The target was a thioredoxin family protein from Alkalibacillus, and the sequence shown may be one domain of it. Many members of this family carry out thiol-disulfide exchange. The binder was a nanobody, a single antibody domain that meets its target mainly through three loops, CDR1, CDR2 and CDR3. Every structure and every outcome here was computed, not measured: a model predicted each interface and scored it. Residues are numbered sequentially along each chain as shown.

Target sequence: MSQTETLQSIEEVRAFVAENDHALLFISSQGCSVCSALWPRIQDELETYDNIALGYVDVDEVKEVSGEYLVFTAPITLVFQNQKEVMREDRFIRIEAFSEKMDLMLT
Starting nanobody sequence: QVQLVESGGGLVQAGGSLRLSCAASGIAPGNYIAGWYRQAPGKERELVAGINHDGSITYYADSVKGRFTISRDNAKNTVYLQMNSLKPEDTAVYYCAALVFVPYAIKYWGQGTQVTVSS

A model of the two together, with the target as the first chain:
Amino acid sequence: MSQTETLQSIEEVRAFVAENDHALLFISSQGCSVCSALWPRIQDELETYDNIALGYVDVDEVKEVSGEYLVFTAPITLVFQNQKEVMREDRFIRIEAFSEKMDLMLT
Amino acid sequence: QVQLVESGGGLVQAGGSLRLSCAASGIAPGNYIAGWYRQAPGKERELVAGINHDGSITYYADSVKGRFTISRDNAKNTVYLQMNSLKPEDTAVYYCAALVFVPYAIKYWGQGTQVTVSS
């Protein structure tokens, strides 16, 4: 089953990406209702995989992610494969299409 | 090959204005998101403004919000930073960056342009 962490510093974010062959960062902000709805859906879609780590970041607590990853909005979902960003989805993410891409990547 | 060429820097009095330009080549307009970073002596490089592929989404650091405006002209493949109400603490080398996805994200940097704001 996928592993989930809340990341509270830029050092934790960097380590998370470095330590996992497949990593997903969900970047949220305070008061974001779309973020609150989307994050559980992302987790549900990826629950059955055991080879991806899921990280939650509040950009208001970890402001450095904006400059590190050129993140301008919330929510934004970043997917890393072997420390390289291979996918980036904003609030208009198509969950079915996203899930298909993830299945191809993870299996 | 991707190239980013900044221009428009210089010496300006506090309260003045400058417009920086970043001319891109080797990447198609609309195929990259872009940002302006700055680095003052002894400090880390920081993102000051960002813009998505078509200019519909922008970002500003709190320190420049309301004073700086990022824009892009995809017909000219150029990204701009309009800097108004300049302060001495805005003195830095300003860098343009572009993030391109083919097949994974690659960030390209310009060589930078010096902005000096005198009191």
């Amino acid at each position: 089953m996928s592993q989930t962490e809340t990341l509270q510093s830029i050092e934790e974010v960097r380590a998370f990406v470095a330590e996992n062959d497949h990593a997903l960062l969900f970047i949220s902000s305070q008061g974001c209702s779309v973020c609150s709805a989307l994050w559980p859906r992302i987790q549900d879609e990826l629950e059955t995989y055991d080879n991806i780590a899921l990280g939650y970041v509040d950009v208001d607590e970890v402001k450095e992610v904006s400059g590190e990853y050129l993140v301008f909005t919330a929510p934004i979902t970043l997917v890393f494969q072997n420390q390289k960003e291979v996918m980036r989805e904003d609030r208009f993410i198509r969950i079915e299409a996203f899930s298909e891409k993830m299945d191809l990547m993870l299996t | 090959q991707v190239q980013l060429v900044e221009s428009g820097g210089g010496l300006v009095q506090a309260g003045g204005s400058l417009r920086l330009s970043c001319a891109a080549s080797g990447i198609a307009p609309g195929n990259y998101i872009a940002g302006w970073y700055r680095q003052a002596p002894g400090k880390e490089r920081e993102l000051v403004a960002g813009i998505n592929h078509d200019g519909s989404i922008t970002y500003y650091a709190d320190s420049v919000k309301g004073r700086f405006t990022i824009s892009r002209d995809n017909a000219k493949n150029t990204v701009y930073l309009q800097m108004n109400s300049l302060k001495p603490e805005d003195t830095a080398v300003y860098y343009c960056a572009a993030l391109v996805f083919v097949p994974y994200a690659i960030k390209y940097w310009g060589q930078g342009t010096q902005v000096t704001v005198s009191s």

The target site combined helical residues (Lys63, Ser66, Gly67, Glu68, Tyr69), a strand (Lys84 to Arg88) and loop residues Leu70, Phe72 and Thr73. It therefore offered a greasy patch around Leu70 and Phe72 beside a strand edge rich in charge.

In the starting design, the binder's Ile33 in CDR1 packed on target Leu70 and Phe72. In CDR2, Ile57 lay against Thr73, and Tyr59 against Ser66 and Phe72. In CDR3, Leu99 covered Leu70, Phe101 covered Glu85 and Arg88, and Tyr104 covered Lys84, while Ala105 paired backbone to backbone with Glu85. Two framework residues also took part: Tyr37, whose side chain hydrogen-bonded to the backbone of Gly67, and Leu47, which packed on Ser66, Gly67 and Leu70. This design was the first parent.

Round 1 combined G35R in CDR1 with I51L in CDR2. The pair scored far below the parent, which was kept. Gly35 had only grazed target Leu70, and Ile51 only Phe72. With both replacements the model gave no placement reliable enough to read contacts from. A long, charged arginine beside Leu70 may have been hard to accommodate, though the pair was not separated.

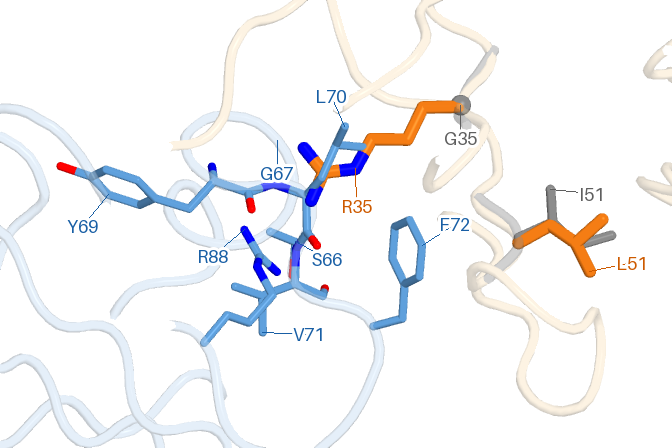
G35R and I51L near target Leu70 and Phe72, the variant laid onto the earlier pose, with old side chains gray, new ones orange and target residues blue. Only one of the repeated predictions is pictured each time, with dashes for its possible hydrogen bonds; only those that persist from model to model count as bonds in the text.

Round 2 combined A34G in CDR1 with G50D in CDR2. The result was again far below the parent, which stood. Ala34 had lightly touched Leu70 and Phe72, and Gly50 had lightly touched Phe72. No trustworthy pose emerged for the variant. Aspartate would have brought charge toward the greasy Phe72, a plausible but unproven cause.

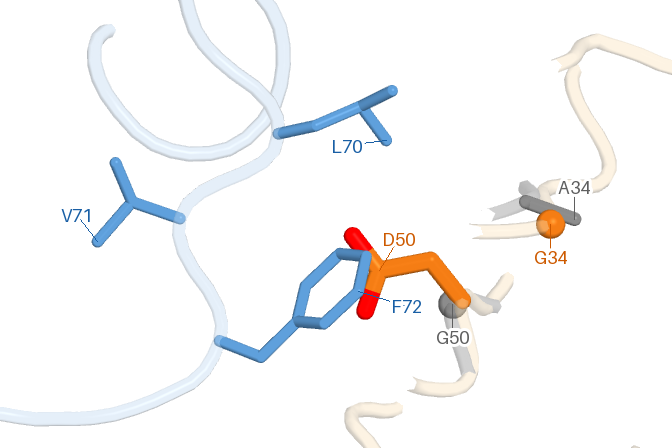
G50D and A34G near target Leu70, Val71 and Phe72, with the variant laid onto the earlier pose.

Round 3 paired I33G in CDR1 with F101Q in CDR3. It scored far below the parent, so neither replacement was carried forward. Ile33 had packed on Leu70 and Phe72, and Phe101 on Glu85 and Arg88. The variant's position could not be predicted with confidence. Both replacements removed hydrophobic surface, which probably weakened the modelled interface, but their shares cannot be told apart.

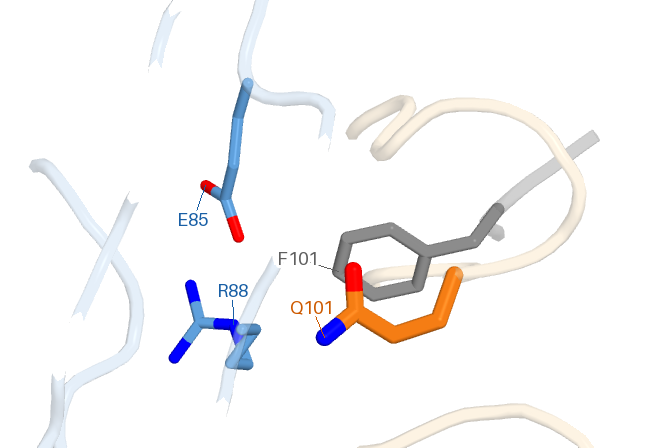
F101Q in CDR3, beside target Glu85 and Arg88.

Round 4 made two CDR3 replacements, F101Y and A105L. Together they scored far below the parent, which remained in place. Tyr101 gained a hydrogen bond to Glu85 and packed on Val86 and Arg88, while Leu105 kept both the backbone pairing and the packing with Glu85. Elsewhere, Ile57 lost its contact with Thr73. That loss may have contributed, but the local contacts do not explain so large a drop.

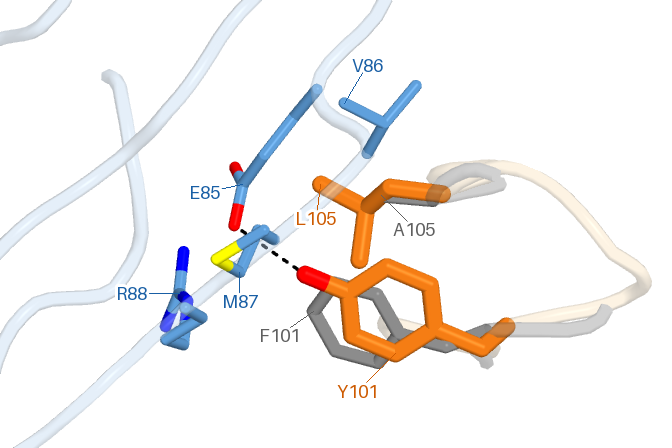
F101Y and A105L in CDR3, beside target Glu85, Val86 and Arg88.

Round 5 tested I57Y, a single replacement in CDR2. It scored above the parent and became the new parent. Isoleucine had packed on Thr73, and tyrosine packed on the same residue. Tyrosine's larger aromatic surface may have helped, but the contacts themselves show no clear reason for the gain.

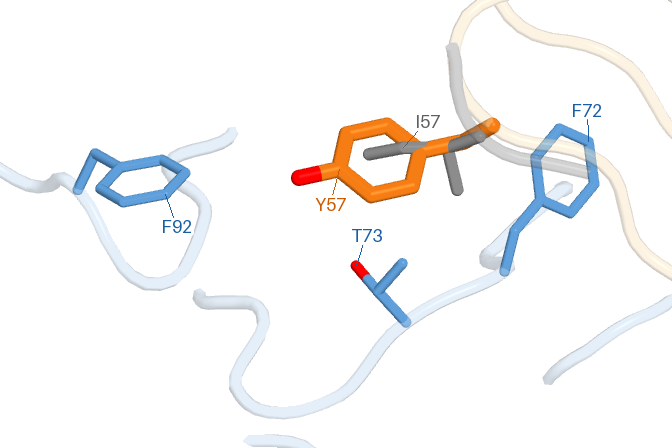
I57Y in CDR2, with target Phe72, Thr73 and Phe92.

Round 6 joined N52A in CDR2 to Y104H in CDR3. The score fell far below the parent, and both were dropped. Asn52 had made only slight contact with Phe72, whereas Tyr104 had packed on Lys84. The model could not settle the variant's pose. Histidine's smaller, more polar ring may have covered Lys84 less well, although N52A could also have contributed.

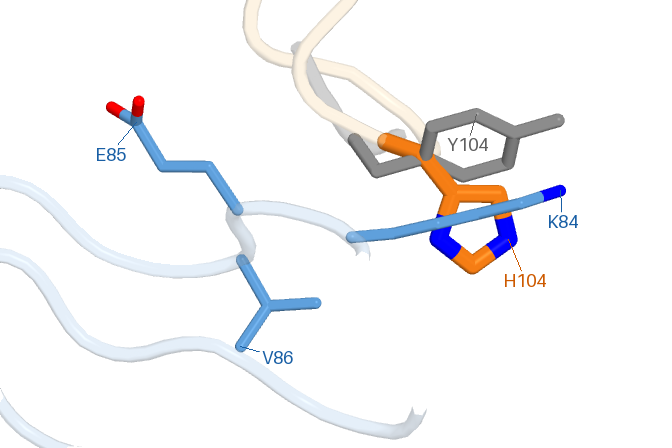
Y104H in CDR3, beside target Lys84, Glu85 and Val86.

Round 7 paired A28T in CDR1 with Y57I in CDR2. This scored far below the parent, which did not change. Residue 28 had no steady target contact before or after. Ile57 merely brushed Phe72 where Tyr57 had packed on Thr73, and Phe101 lost its packing on Arg88. The lost contacts fit a weaker predicted interface, but the cause cannot be assigned to either replacement.

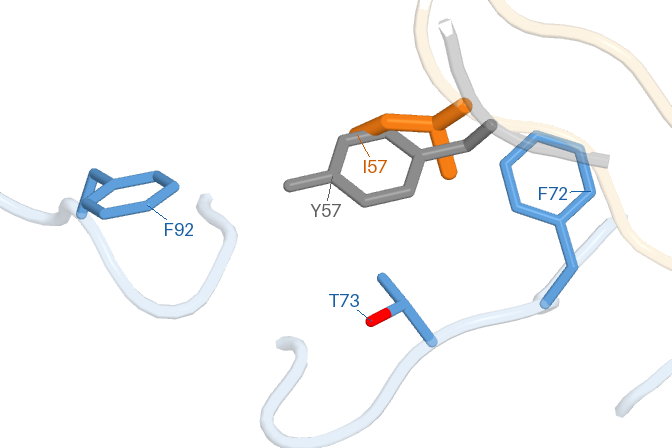
Y57I in CDR2, with target Phe72, Thr73 and Phe92.

Round 8 combined Y57R in CDR2 with F101V in CDR3. The pair landed far below the parent and was not kept. Arg57 formed a salt bridge with Glu68, and Val101 packed on Lys63 instead of Glu85 and Arg88. The binder had taken up a different pose, so these were not like-for-like swaps. The new charge pairing evidently did not make up for the contacts given up.

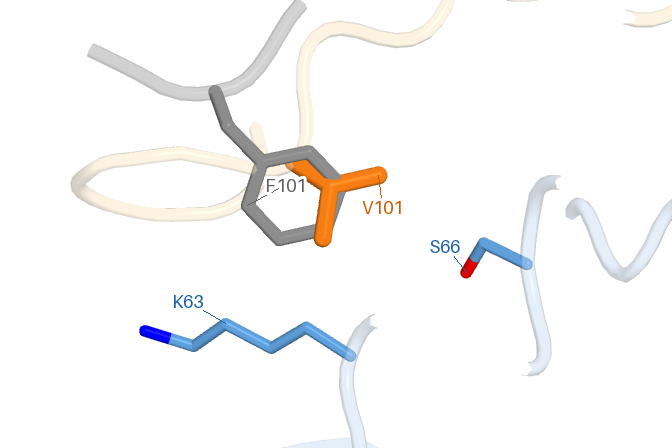
F101V in CDR3, with the old binder laid onto the new pose and target Lys63 and Ser66 drawn.

Round 9 changed two CDR2 residues, Y57P and Y59R. It scored far below the parent, which was retained. Tyr57 had packed on Thr73 and Tyr59 on Phe72; the variant yielded no dependable pose. Losing two aromatic side chains at once probably cost contact surface, but the round could not show which loss mattered more.

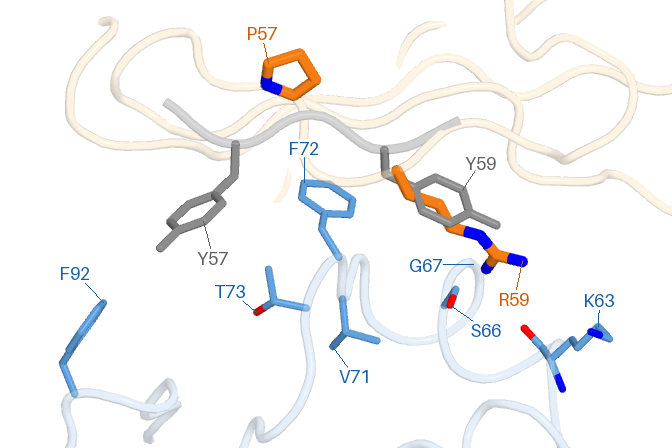
Y59R and Y57P near target Phe72 and Thr73, with the variant laid onto the earlier pose.

Round 10 tested L99H alone in CDR3. The score was far below the parent, and leucine stayed. Leu99 had packed on target Leu70, a contact between two greasy side chains. With histidine the predicted placement was too uncertain to interpret. A more polar side chain likely suited that spot poorly.

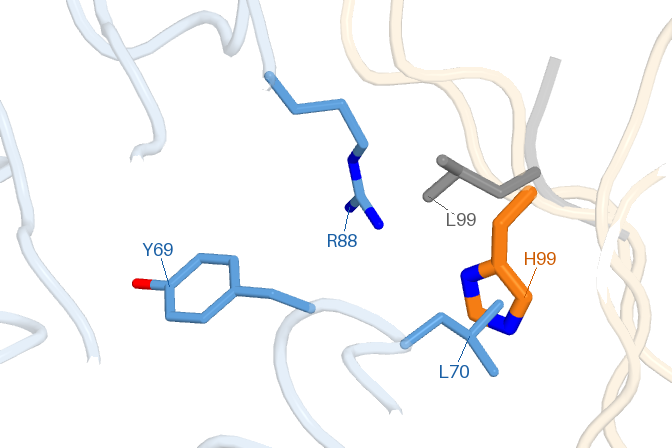
L99H near target Tyr69, Leu70 and Arg88, with the variant laid onto the earlier pose.

Round 11 combined A28P in CDR1 with N52H in CDR2. It scored above the parent, and both replacements were carried forward. Residue 28 still had no steady contact with the target. His52, however, packed on Phe72, which Asn52 had scarcely met. The aromatic ring of histidine plausibly suited Phe72, but the pair did not show how much A28P added.

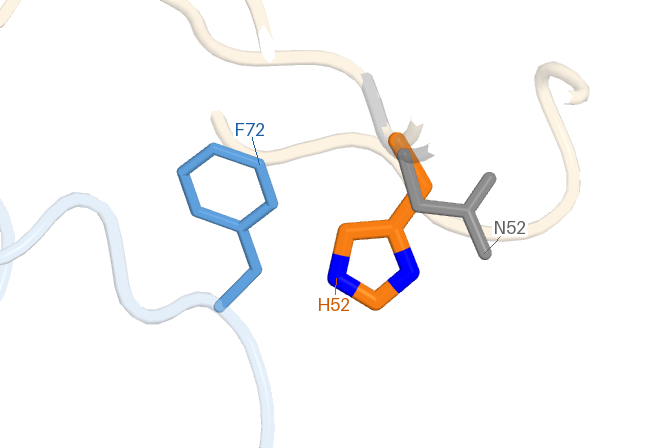
N52H in CDR2, beside target Phe72.

Round 12 tested I33Q alone in CDR1. It scored level with the parent, so isoleucine was kept. The glutamine side chain hydrogen-bonded to the backbone of Leu70 and still packed on Phe72, but the packing on Leu70 was lost. The new polar contact appears to have roughly offset the lost greasy one.

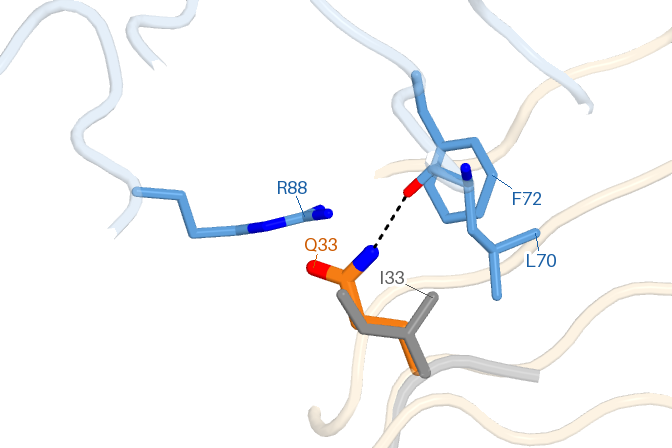
I33Q in CDR1, beside target Leu70, Phe72 and Arg88.

Round 13 joined Y59S in CDR2 to F101Y in CDR3. The pair scored below the parent and was set aside. Ser59 held on to Phe72 but lost Ser66. Tyr101 hydrogen-bonded to Glu85 and Arg88 and packed on Glu85, Val86 and Met87. Serine's smaller surface may have outweighed the polar gains at 101, though the two effects were not separated.

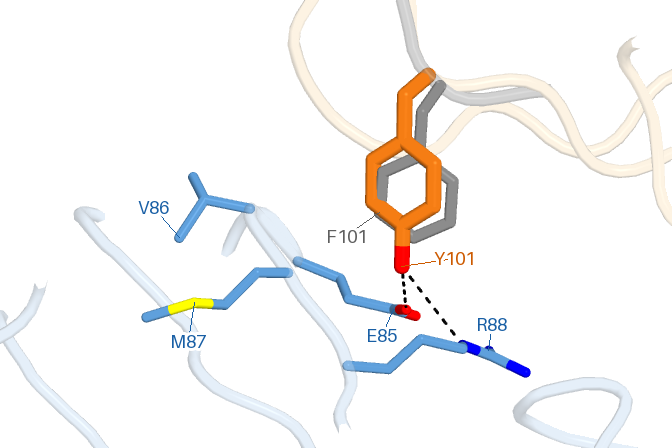
F101Y in CDR3, beside target Glu85, Val86, Met87 and Arg88.

Round 14 made two CDR2 replacements, G50L and Y59S. They scored far below the parent, which was unchanged. Gly50 had sat lightly near Phe72, and Tyr59 had packed on Ser66 and Phe72. No pose could be assigned with confidence. Leucine's added bulk at 50 may have crowded the site while serine gave up surface, but either could have been the main cause.

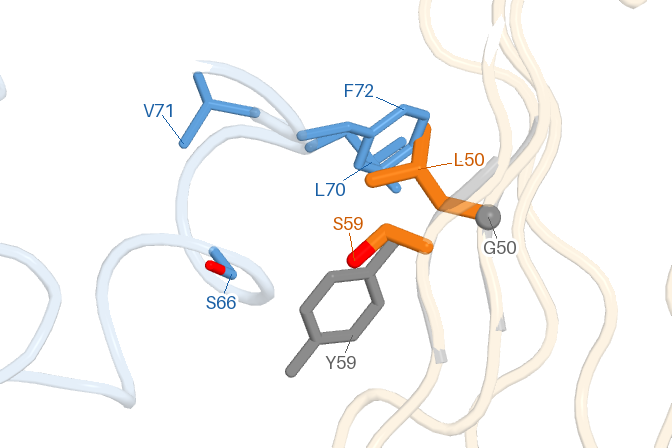
G50L and Y59S near target Ser66, Leu70 and Phe72, with the variant laid onto the earlier pose.

Round 15 paired Y57L in CDR2 with Y104R in CDR3. The result was far below the parent, and neither was adopted. Tyr57 had packed on Thr73, and Tyr104 on Lys84 and Val86. The variant's placement was unreliable. Arginine would have put positive charge near Lys84, a likely problem, but Y57L came with it.

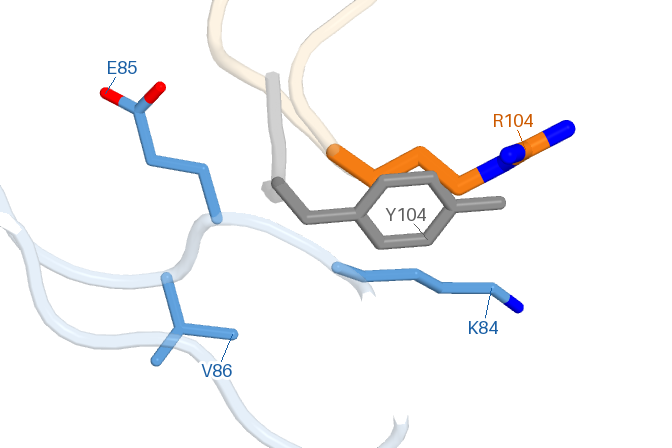
Y104R in CDR3, beside target Lys84, Glu85 and Val86.

Round 16 tested F101R alone in CDR3. It scored below the parent, so phenylalanine was retained. The arginine side chain formed a salt bridge with Glu85 and a hydrogen bond to that residue's backbone, but it also sat close to the like-charged Arg88. That repulsion, together with the lost aromatic packing, may explain why the new polar contacts did not pay.

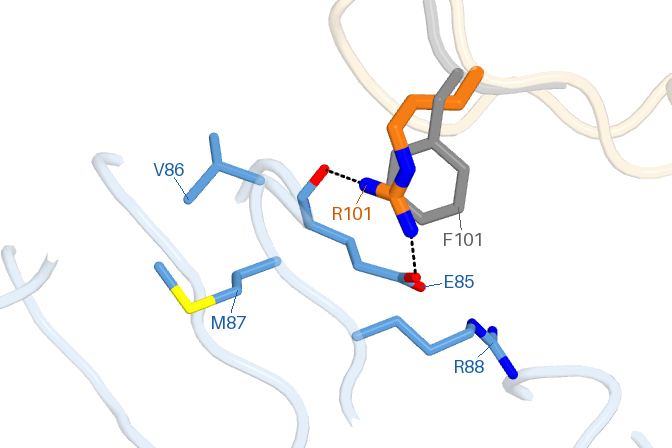
F101R in CDR3, beside target Glu85, Val86, Met87 and Arg88.

Round 17 tested Y104R on its own. It scored far below the parent, which was kept. Tyr104 had packed on Lys84 and Val86, and the arginine variant had no pose firm enough to analyze. With no partner replacement involved, the drop belonged to Y104R itself, and like charge near Lys84 is the simplest likely reason.

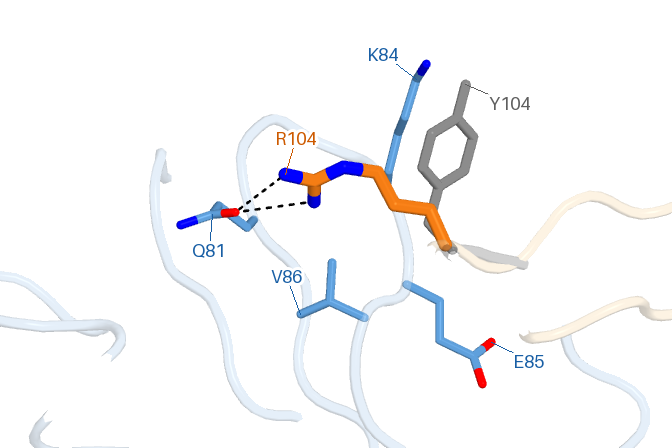
Y104R as a single replacement, with target Gln81, Lys84, Glu85 and Val86.

Round 18 paired Y57I in CDR2 with P103L in CDR3. It scored above the parent and replaced it. Ile57 packed on both Phe72 and Thr73, whereas Tyr57 had packed on Thr73 alone. Leu103 made the same marginal contact with Val86 as Pro103 had. The added greasy contact with Phe72 may have helped, but P103L cannot be ruled out as a contributor.

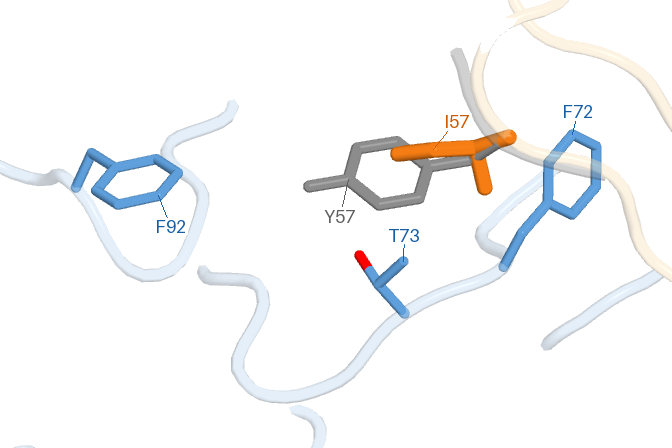
Y57I in CDR2, with target Phe72, Thr73 and Phe92.

Round 19 tested H52N alone in CDR2. It scored far below the parent, and histidine stayed. The pose shifted: Asn52 lay only at the margin of Gly67 and Leu70, with the packing on Phe72 gone, and Leu99 lost its contact with Leu70. Asparagine lacks histidine's aromatic ring, which probably made it a poorer partner for Phe72.

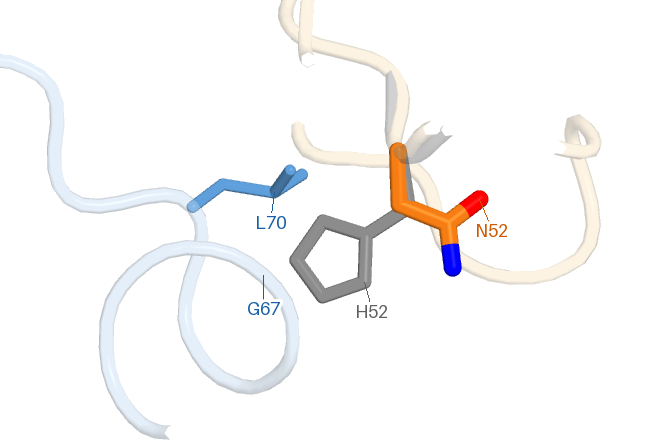
H52N in CDR2, with the old binder laid onto the new pose and target Gly67 and Leu70 drawn.

The best design overall was therefore the parent that emerged from round 18. It scored far above the start, and its interface was predicted with confidence. Because residue 57 had gone from isoleucine to tyrosine and back, the net differences from the start were A28P, N52H and P103L.

Final nanobody sequence: QVQLVESGGGLVQAGGSLRLSCAASGIPPGNYIAGWYRQAPGKERELVAGIHHDGSITYYADSVKGRFTISRDNAKNTVYLQMNSLKPEDTAVYYCAALVFVLYAIKYWGQGTQVTVSS

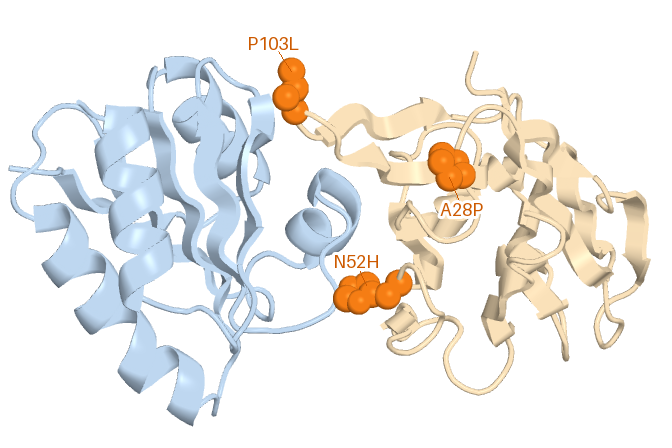
The whole final complex, with the target in pale blue, the binder in pale orange, and the side chains that differ from the start shown as orange spheres.

For this target, the predictions favored a greasy, partly aromatic surface over Leu70 and Phe72, joined to a CDR3 that lies along the Lys84 to Arg88 strand. The clearest evidence came from single replacements. Position 52 favored histidine, which packed on Phe72; asparagine there scored far lower in the final design. Position 99 favored leucine against Leu70, not histidine. Position 104 favored tyrosine over Lys84 and Val86, and arginine should be avoided there. Position 101 favored phenylalanine: arginine alone scored lower, and the rounds with tyrosine, glutamine or valine also fell, though always alongside another replacement.

Position 33 was more tolerant, since isoleucine and glutamine scored level, while glycine failed only as part of a pair. Position 57 depended on its surroundings: tyrosine beat isoleucine early on, yet isoleucine returned in a successful pair. Arginine, proline and leucine there appeared only in failed pairs. Tyr59 looked worth keeping, because both serine rounds and the arginine round scored lower, but none tested it alone. Small residues at 34, 35 and 50 also seem prudent to keep, with the same caution.

The remaining supports were never varied: Tyr37 and Lys107, whose side chains hydrogen-bonded to the helix backbone; Leu47, which packed on Ser66, Gly67 and Leu70; and Asp62, which formed a salt bridge with Lys63. Ala105 supplied backbone pairing with Glu85, and leucine there was tried only in a failed pair. Overall, the predictions favored preserving the greasy and aromatic contacts first, and adding polar or charged groups only where they do not displace that packing or place positive charge beside Lys84 or Arg88.